# Designing a nanobody against kinesin light chain

The target is kinesin light chain from Nostocales, possibly a single domain of it.

Target sequence: MREIIAQLTQLNLQVVELAGKGNLQQAIIVAQQAVNIRINQQLTEHPAYCDSLNNLAELYRMQGHYLLAQPLQHLRLL

Starting nanobody, numbered sequentially along the chain: DVQLQASGGGSVQAGGSLRLSCVASQNIVEFGLMGWYRQVPGSQRERVALILPGLINIAGSVEGRFTISRDNAKNSIYLQMNNLKPEDSAVYYCRAVRSSSYWGQGTQVTVSS

Backbone model:
């Protein structure tokens, strides 16, 4: 459990670093990895799952992909 | 207010294929998550395959055998099930999520050895 949360913390730090360098496509790939790990580990009721969805949605907005971002805003309580 | 109609189930021999369809009563672009779950009597529903904007998630027990797709024009998602095994026998439910979770009534899949 704690190793998975540490892994997810590192992936979120990678997302911030990549986005700060302007590498949005790679940041999206890493953000998608984090969401997928939370789904596979059944961590979808943990507050950090909503943070991962918000990161992905914000990256889509930064690329101008508003139709991808909008539906992610409502998945907080899977 | 959201209705999901699942279809395509049936009986098939092991090694066979089936394709499930789920048609939504509203525009499926509004849902941040759609997907398929399955349930055998006496157990909880288990995740099979999910589709989110830009992301597909497949349960490990069916990876390589099942694929999920969506067709926005037909307001539908599909589950292609190949190389079916007896342990895949279950009622399959489609799910759609936005602010609330919506479920279809299910379609039975029976795989005989």

All structures and binding outcomes here are computed predictions, not measurements.

## 1. L50Q

The binder's L50, in the CDR2 region, rests against the target's I39. With L50Q, is the binder predicted to hold on more firmly? No, far less firmly. No reliable pose emerges, perhaps because a polar amide is a poor partner for isoleucine. The starting design remains our template.

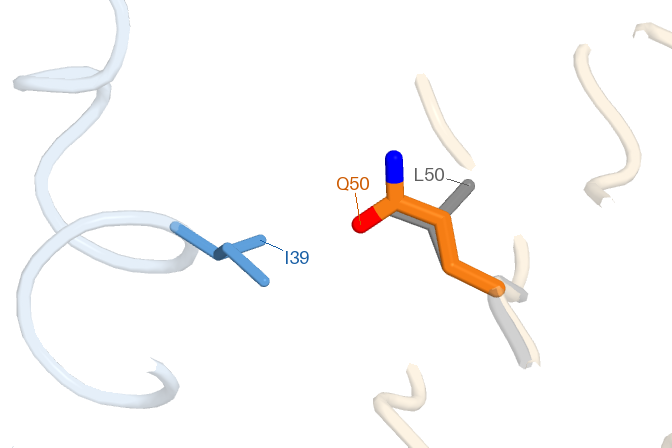
L50Q laid onto the template's pose near I39, with the old side chain gray, the new one orange and target residues blue. Throughout, dashed lines are the polar contacts of just the one model drawn; the text goes by what most predictions agree on, which may be fewer bonds.

## 2. G54S/L55H

In CDR2, G54 makes a backbone hydrogen bond to the target's Q32, and L55 lies against its Q32 and V35. Is G54S/L55H predicted to help or hinder? It hinders badly, leaving the binder's placement uncertain. Serine may restrict the backbone, or histidine may suit the valine contact poorly.

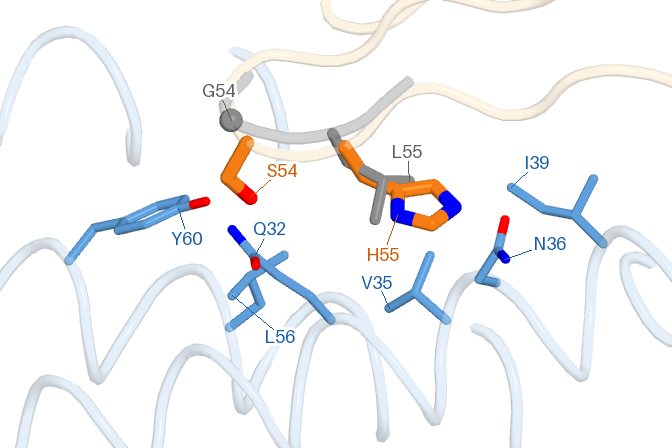
G54S/L55H laid onto the template's pose near target Q32 and V35.

## 3. S99R

S99, in CDR3, only grazes the target's H74. If we introduce S99R, does predicted binding go down? No, it goes up, and this becomes the template. Arginine brushes both H74 and R76 on the target, though such faint contacts hardly explain the gain.

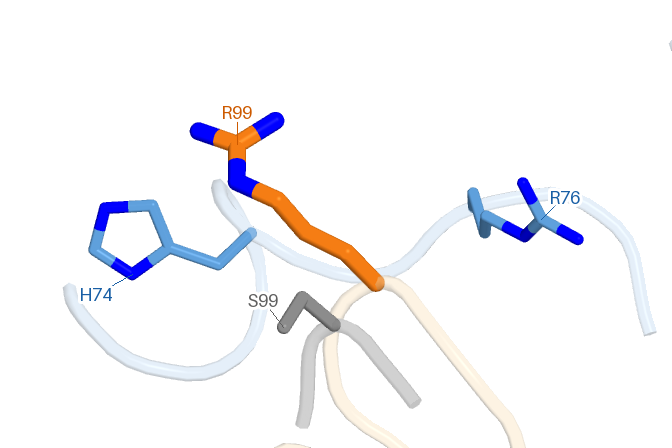
S99R beside target H74 and R76.

## 4. L52I/N57T

CDR2's L52 and N57 both touch the target's I39, and N57 hydrogen-bonds to its N36 and N40. Does L52I/N57T enhance predicted binding? No, it greatly diminishes it, with no dependable pose. Threonine may be too short to bridge both asparagines, and both new side chains branch near the backbone, which could crowd the loop.

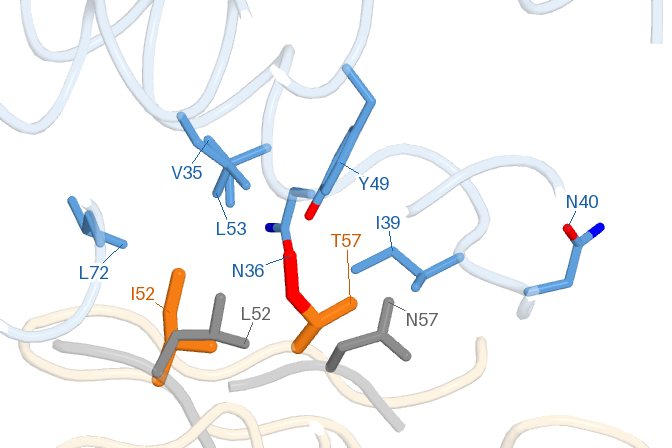
L52I/N57T near target N36, I39 and N40.

## 5. V29A/L33E

In CDR1, V29 skims the target's P71 and L33 leans on its L75. What is the verdict on V29A/L33E? Favourable: predicted binding improves, and both mutations join the template. A29 still skims P71, while E33 keeps the L75 contact and adds a hydrogen bond to the target's Y49. A carboxylate pairs well with a tyrosine hydroxyl, a plausible source of the gain, though neither mutation is tested alone.

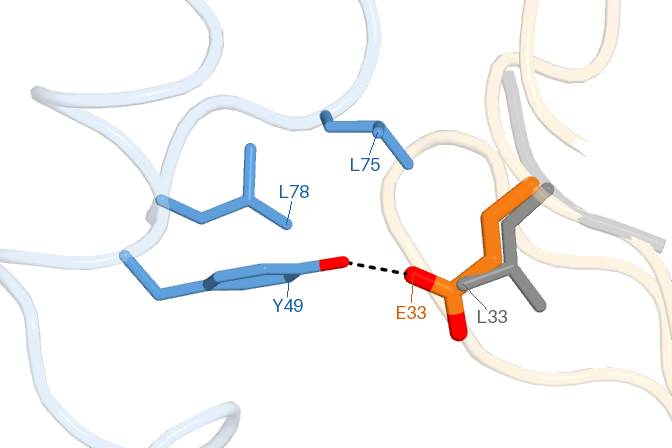
L33E with target Y49, L75 and L78.

## 6. L52E/R95M

L52 now lightly touches the target's I39, Y49, L53 and L72, while R95 in CDR3 just reaches its E45. Which way does predicted affinity move with L52E/R95M? Sharply downward, without a convincing pose. Putting a charge among hydrophobic residues is probably costly, and methionine also forfeits any attraction to E45.

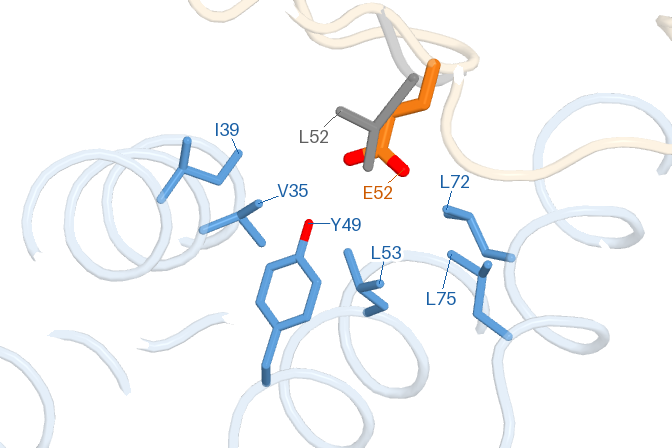
L52E laid onto the template's pose near target I39, Y49, L53 and L72.

## 7. P53K

CDR2's P53 nestles against the target's L68, P71 and L72, its backbone hydrogen-bonded to Y60. Would P53K give a firmer predicted grip? No, a weaker one. The binder adopts a different pose, with lysine against the target's M62. A flexible, charged chain seems a poor substitute for a compact ring in that hydrophobic patch.

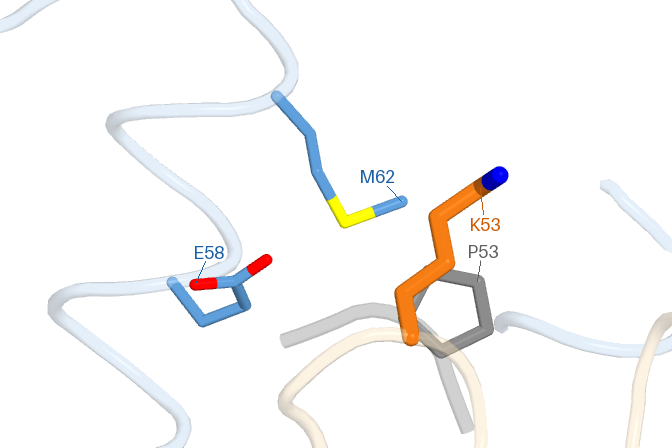
P53K near target E58 and M62, with the old binder laid onto the new pose.

## 8. L50F/N57R

L50 and N57 share the target's I39, with N57 also bonded to its N36 and N40. Is L50F/N57R a predicted help, hindrance or neither? A severe hindrance, and the pose is unresolved. Both replacements are larger, so they may overfill the space beside the target's helix.

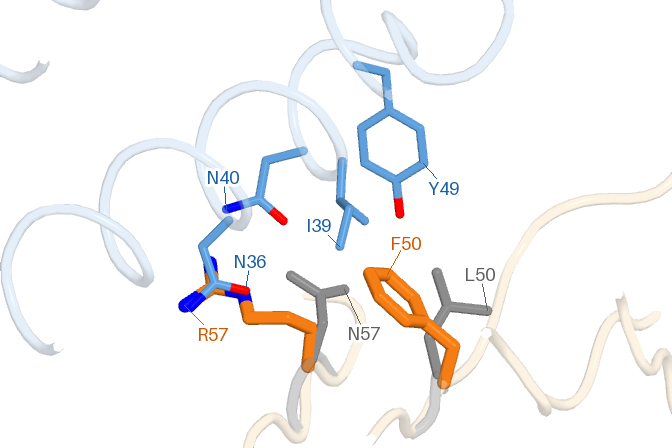
L50F/N57R laid onto the template's pose near target N36, I39 and N40.

## 9. G54Y/R98Y

G54 bonds to the target's Q32, and CDR3's R98 brushes its H74 and L75. Does predicted binding drop with G54Y/R98Y? Yes, steeply. Y54 keeps the backbone bond and meets the target's Y60 and L68, Y98 presses on H74, and R99 reaches L77. The binder's L55 does lose the target's N36, but the contacts leave so large a fall unexplained. More contact need not mean a better design.

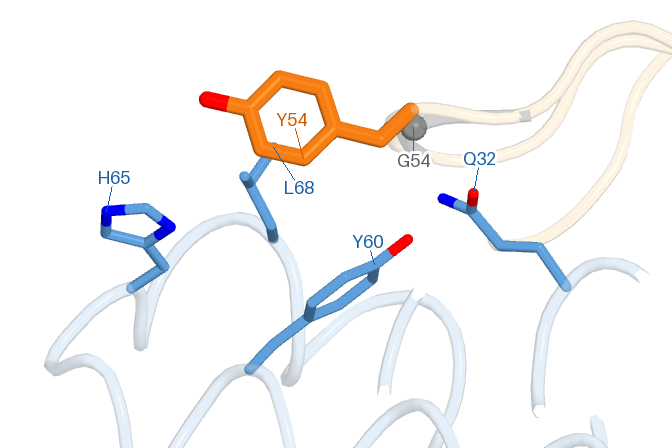
G54Y with target Q32, Y60 and L68.

## 10. L55N/R99A

L55 covers the target's Q32, V35 and N36, while R99 grazes its H74. Is modelled binding enhanced by L55N/R99A? No, it is much diminished. N55 keeps Q32 and bonds to N36 but loses V35, and the binder's N57 loses its own bond to N36. A99 faintly touches H74 and R76, and the binder's L52 settles against the target's L72. Trading a hydrophobic contact for a competing hydrogen bond looks like a bad bargain, though losing arginine may contribute.

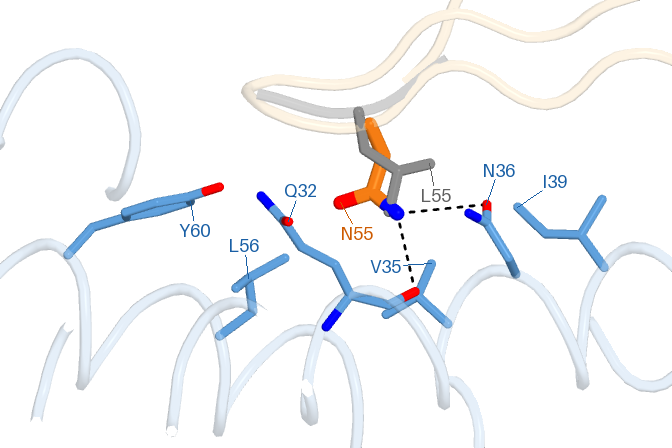
L55N with target Q32, V35 and N36.

## 11. P53N/R99D

P53 engages the target's Y60, L68, P71 and L72; R99 sits at the edge of its H74. How should we judge P53N/R99D? Very unfavourably: predicted binding falls and no trustworthy pose remains. Like lysine, asparagine presumably lacks proline's rigidity and hydrophobic fit, although the charge reversal at 99 may matter too.

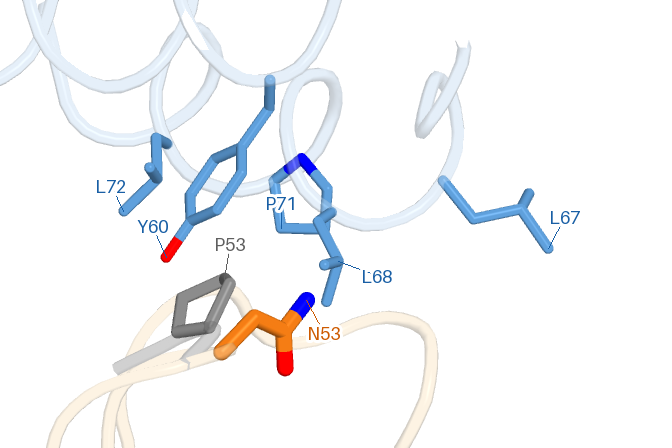
P53N near target Y60, L68, P71 and L72.

## 12. F31Y/L55S

CDR1's F31 hardly touches the target's P71, whereas L55 spans its Q32, V35 and N36. Where does F31Y/L55S take predicted affinity? Far downward, with the docking uncertain. Serine is another polar replacement at 55, suggesting that V35 needs a hydrophobic partner, but the tyrosine could share the blame.

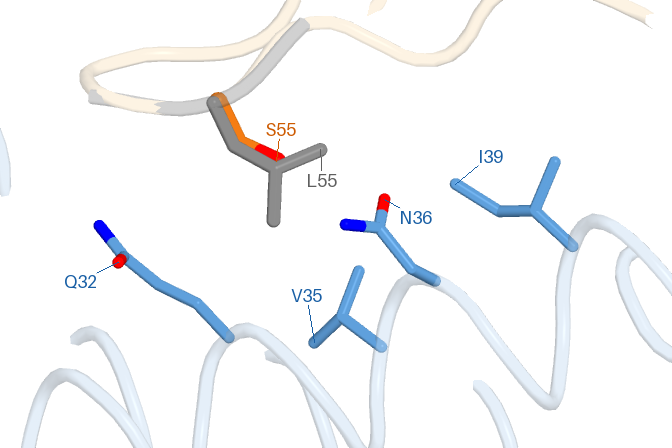
L55S near target Q32, V35 and N36.

## 13. G32S/R99S

CDR1's G32 lies just within reach of the target's P71, L72 and L75, and R99 of its H74. Is G32S/R99S predicted to hold more firmly? No, about as firmly as before, so the template stands. S32 packs against L72, S99 has no lasting contact, and the binder's V97 loses the target's L75. Since arginine at 99 helps on its own, S32 may be offsetting its removal.

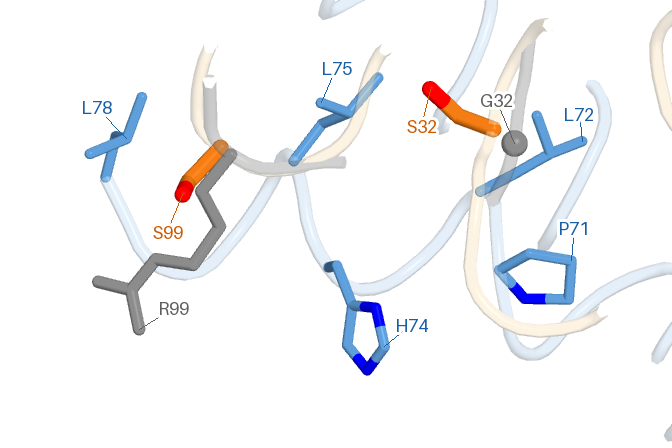
G32S/R99S near target P71, L72, H74 and L75.

## 14. A29V/R98I

A29 skims the target's P71, and R98 its H74 and L75. Does A29V/R98I help or hinder in the prediction? It hinders greatly, and the binder finds no clear placement. Earlier templates dock with V29, so suspicion falls on replacing R98, though its light contacts do not show why.

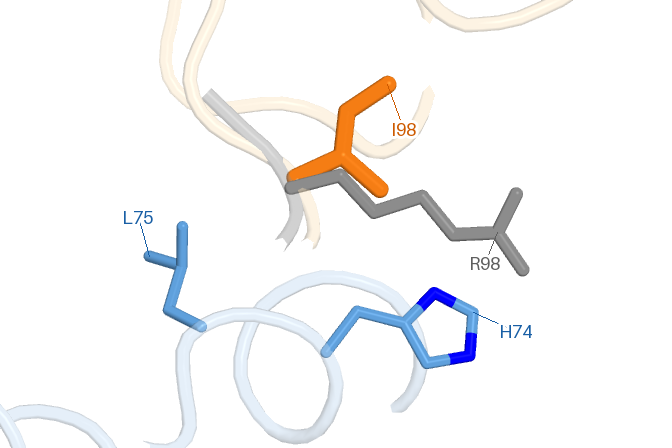
R98I laid onto the template's pose near target H74 and L75.

## 15. G32F/N57S

G32 sits near the target's P71, L72 and L75, while N57 bonds to its N36 and N40. If we introduce G32F/N57S, does computed binding go down? Yes, a long way. F32 packs against all three neighbours and the target's L53; S57 keeps N36 and I39 but loses N40. The binder's L55 also loses Q32 and N36, and V97 loses L75. The ring may wedge the surfaces apart while serine falls short of the second bond.

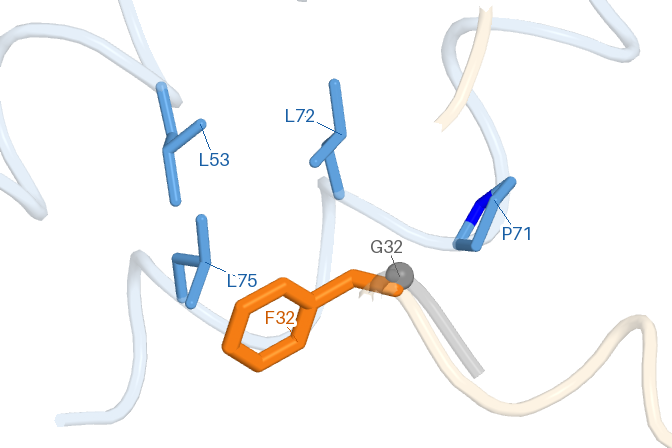
G32F with target L53, P71, L72 and L75.

## 16. E33L/R99S

E33 bonds to the target's Y49 and rests on its L75, while R99 grazes H74. Is predicted binding enhanced by E33L/R99S? No, it is heavily reduced. L33 merely brushes L75 and L78, and S99 has no stable partner. Because R99S is tolerated alongside G32S, the lost Y49 bond is the likelier cause.

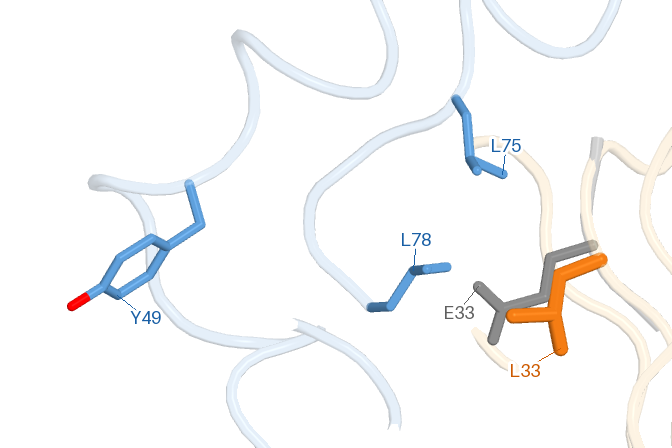
E33L with target Y49, L75 and L78.

## 17. L50M/G54P

L50 contacts the target's I39, and G54's backbone bonds to its Q32. What is the verdict on L50M/G54P? Strongly unfavourable for predicted binding, with no credible pose. Methionine is a mild change, but proline has no backbone NH and restricts the turn, so it may break the Q32 bond.

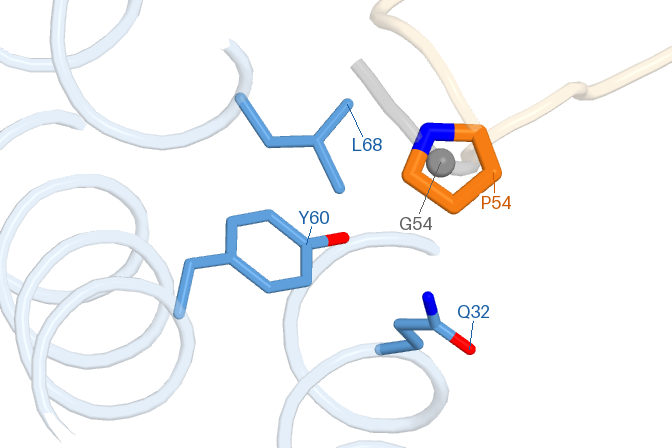
G54P laid onto the template's pose near target Q32, Y60 and L68.

## 18. G32K/G54Y

G32 borders the target's P71, L72 and L75, and G54 bonds to its Q32. Which direction does predicted affinity take with G32K/G54Y? Steeply downward, and the pose is in doubt. Y54 still docks in design 9, so lysine beside hydrophobic residues may be an added burden here.

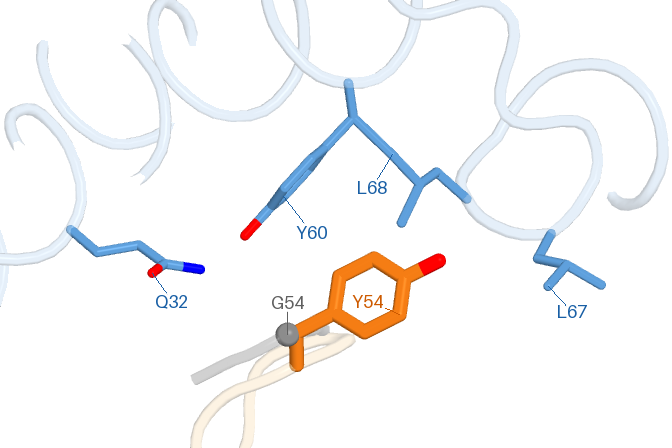
G54Y near target Q32, Y60 and L68.

## 19. L55I/I58Y

L55 lies on the target's Q32, V35 and N36, while I58, also in CDR2, has no consistent contact. Would L55I/I58Y give a firmer predicted hold? Yes, and it becomes the template. I55 keeps Q32 and V35, and Y58 just reaches the target's N40. Isoleucine preserves the hydrophobic character that histidine, asparagine and serine lack, but the contacts do not reveal which mutation brings the gain.

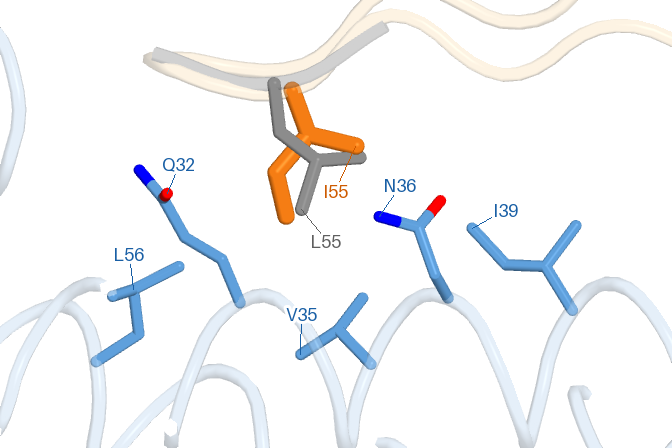
L55I with target Q32, V35 and N36.

## What the predictions favor

Design 19 is the best overall, carrying V29A/L33E/L55I/I58Y/S99R. It is predicted to bind far better than the start, with a confidently modelled interface.

Final sequence: DVQLQASGGGSVQAGGSLRLSCVASQNIAEFGEMGWYRQVPGSQRERVALILPGIINYAGSVEGRFTISRDNAKNSIYLQMNNLKPEDSAVYYCRAVRRSSYWGQGTQVTVSS

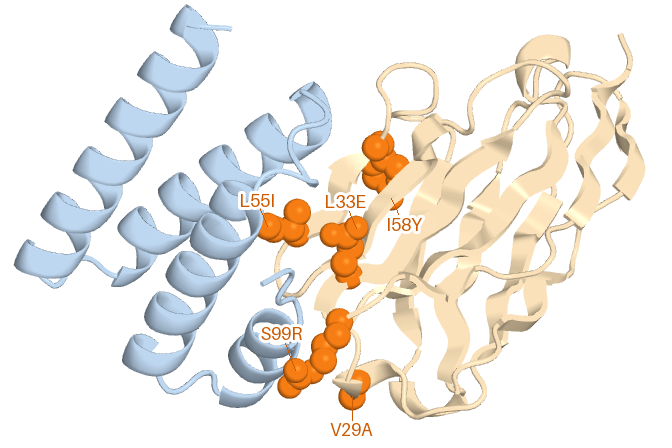
The final complex, with the target pale blue, the binder pale orange and side chains that differ from the start as orange spheres.

CDR2 carries most of the interface. The predictions favor aliphatic side chains at binder positions 50, 52 and 55, against the target's I39, L53 and V35 respectively, with framework R47 also resting on I39. They favor P53 against the target's L68 and L72, backbone bonds from P53 and G54 to its Y60 and Q32, and N57 bridging its N36 and N40.

In CDR1, they favor E33 bonded to the target's Y49 and a small residue at 32, while E30 adds a backbone bond to the target's H74. In CDR3, V97 and R98 rest on the target's L75 and H74, and arginine at 99 helps for reasons that remain unclear.

Most mutations come in pairs, so individual blame is tentative. Still, the predictions argue against polar or charged replacements at binder positions 50, 52, 53 and 55, bulk at 32, and replacing G54, N57 or R98.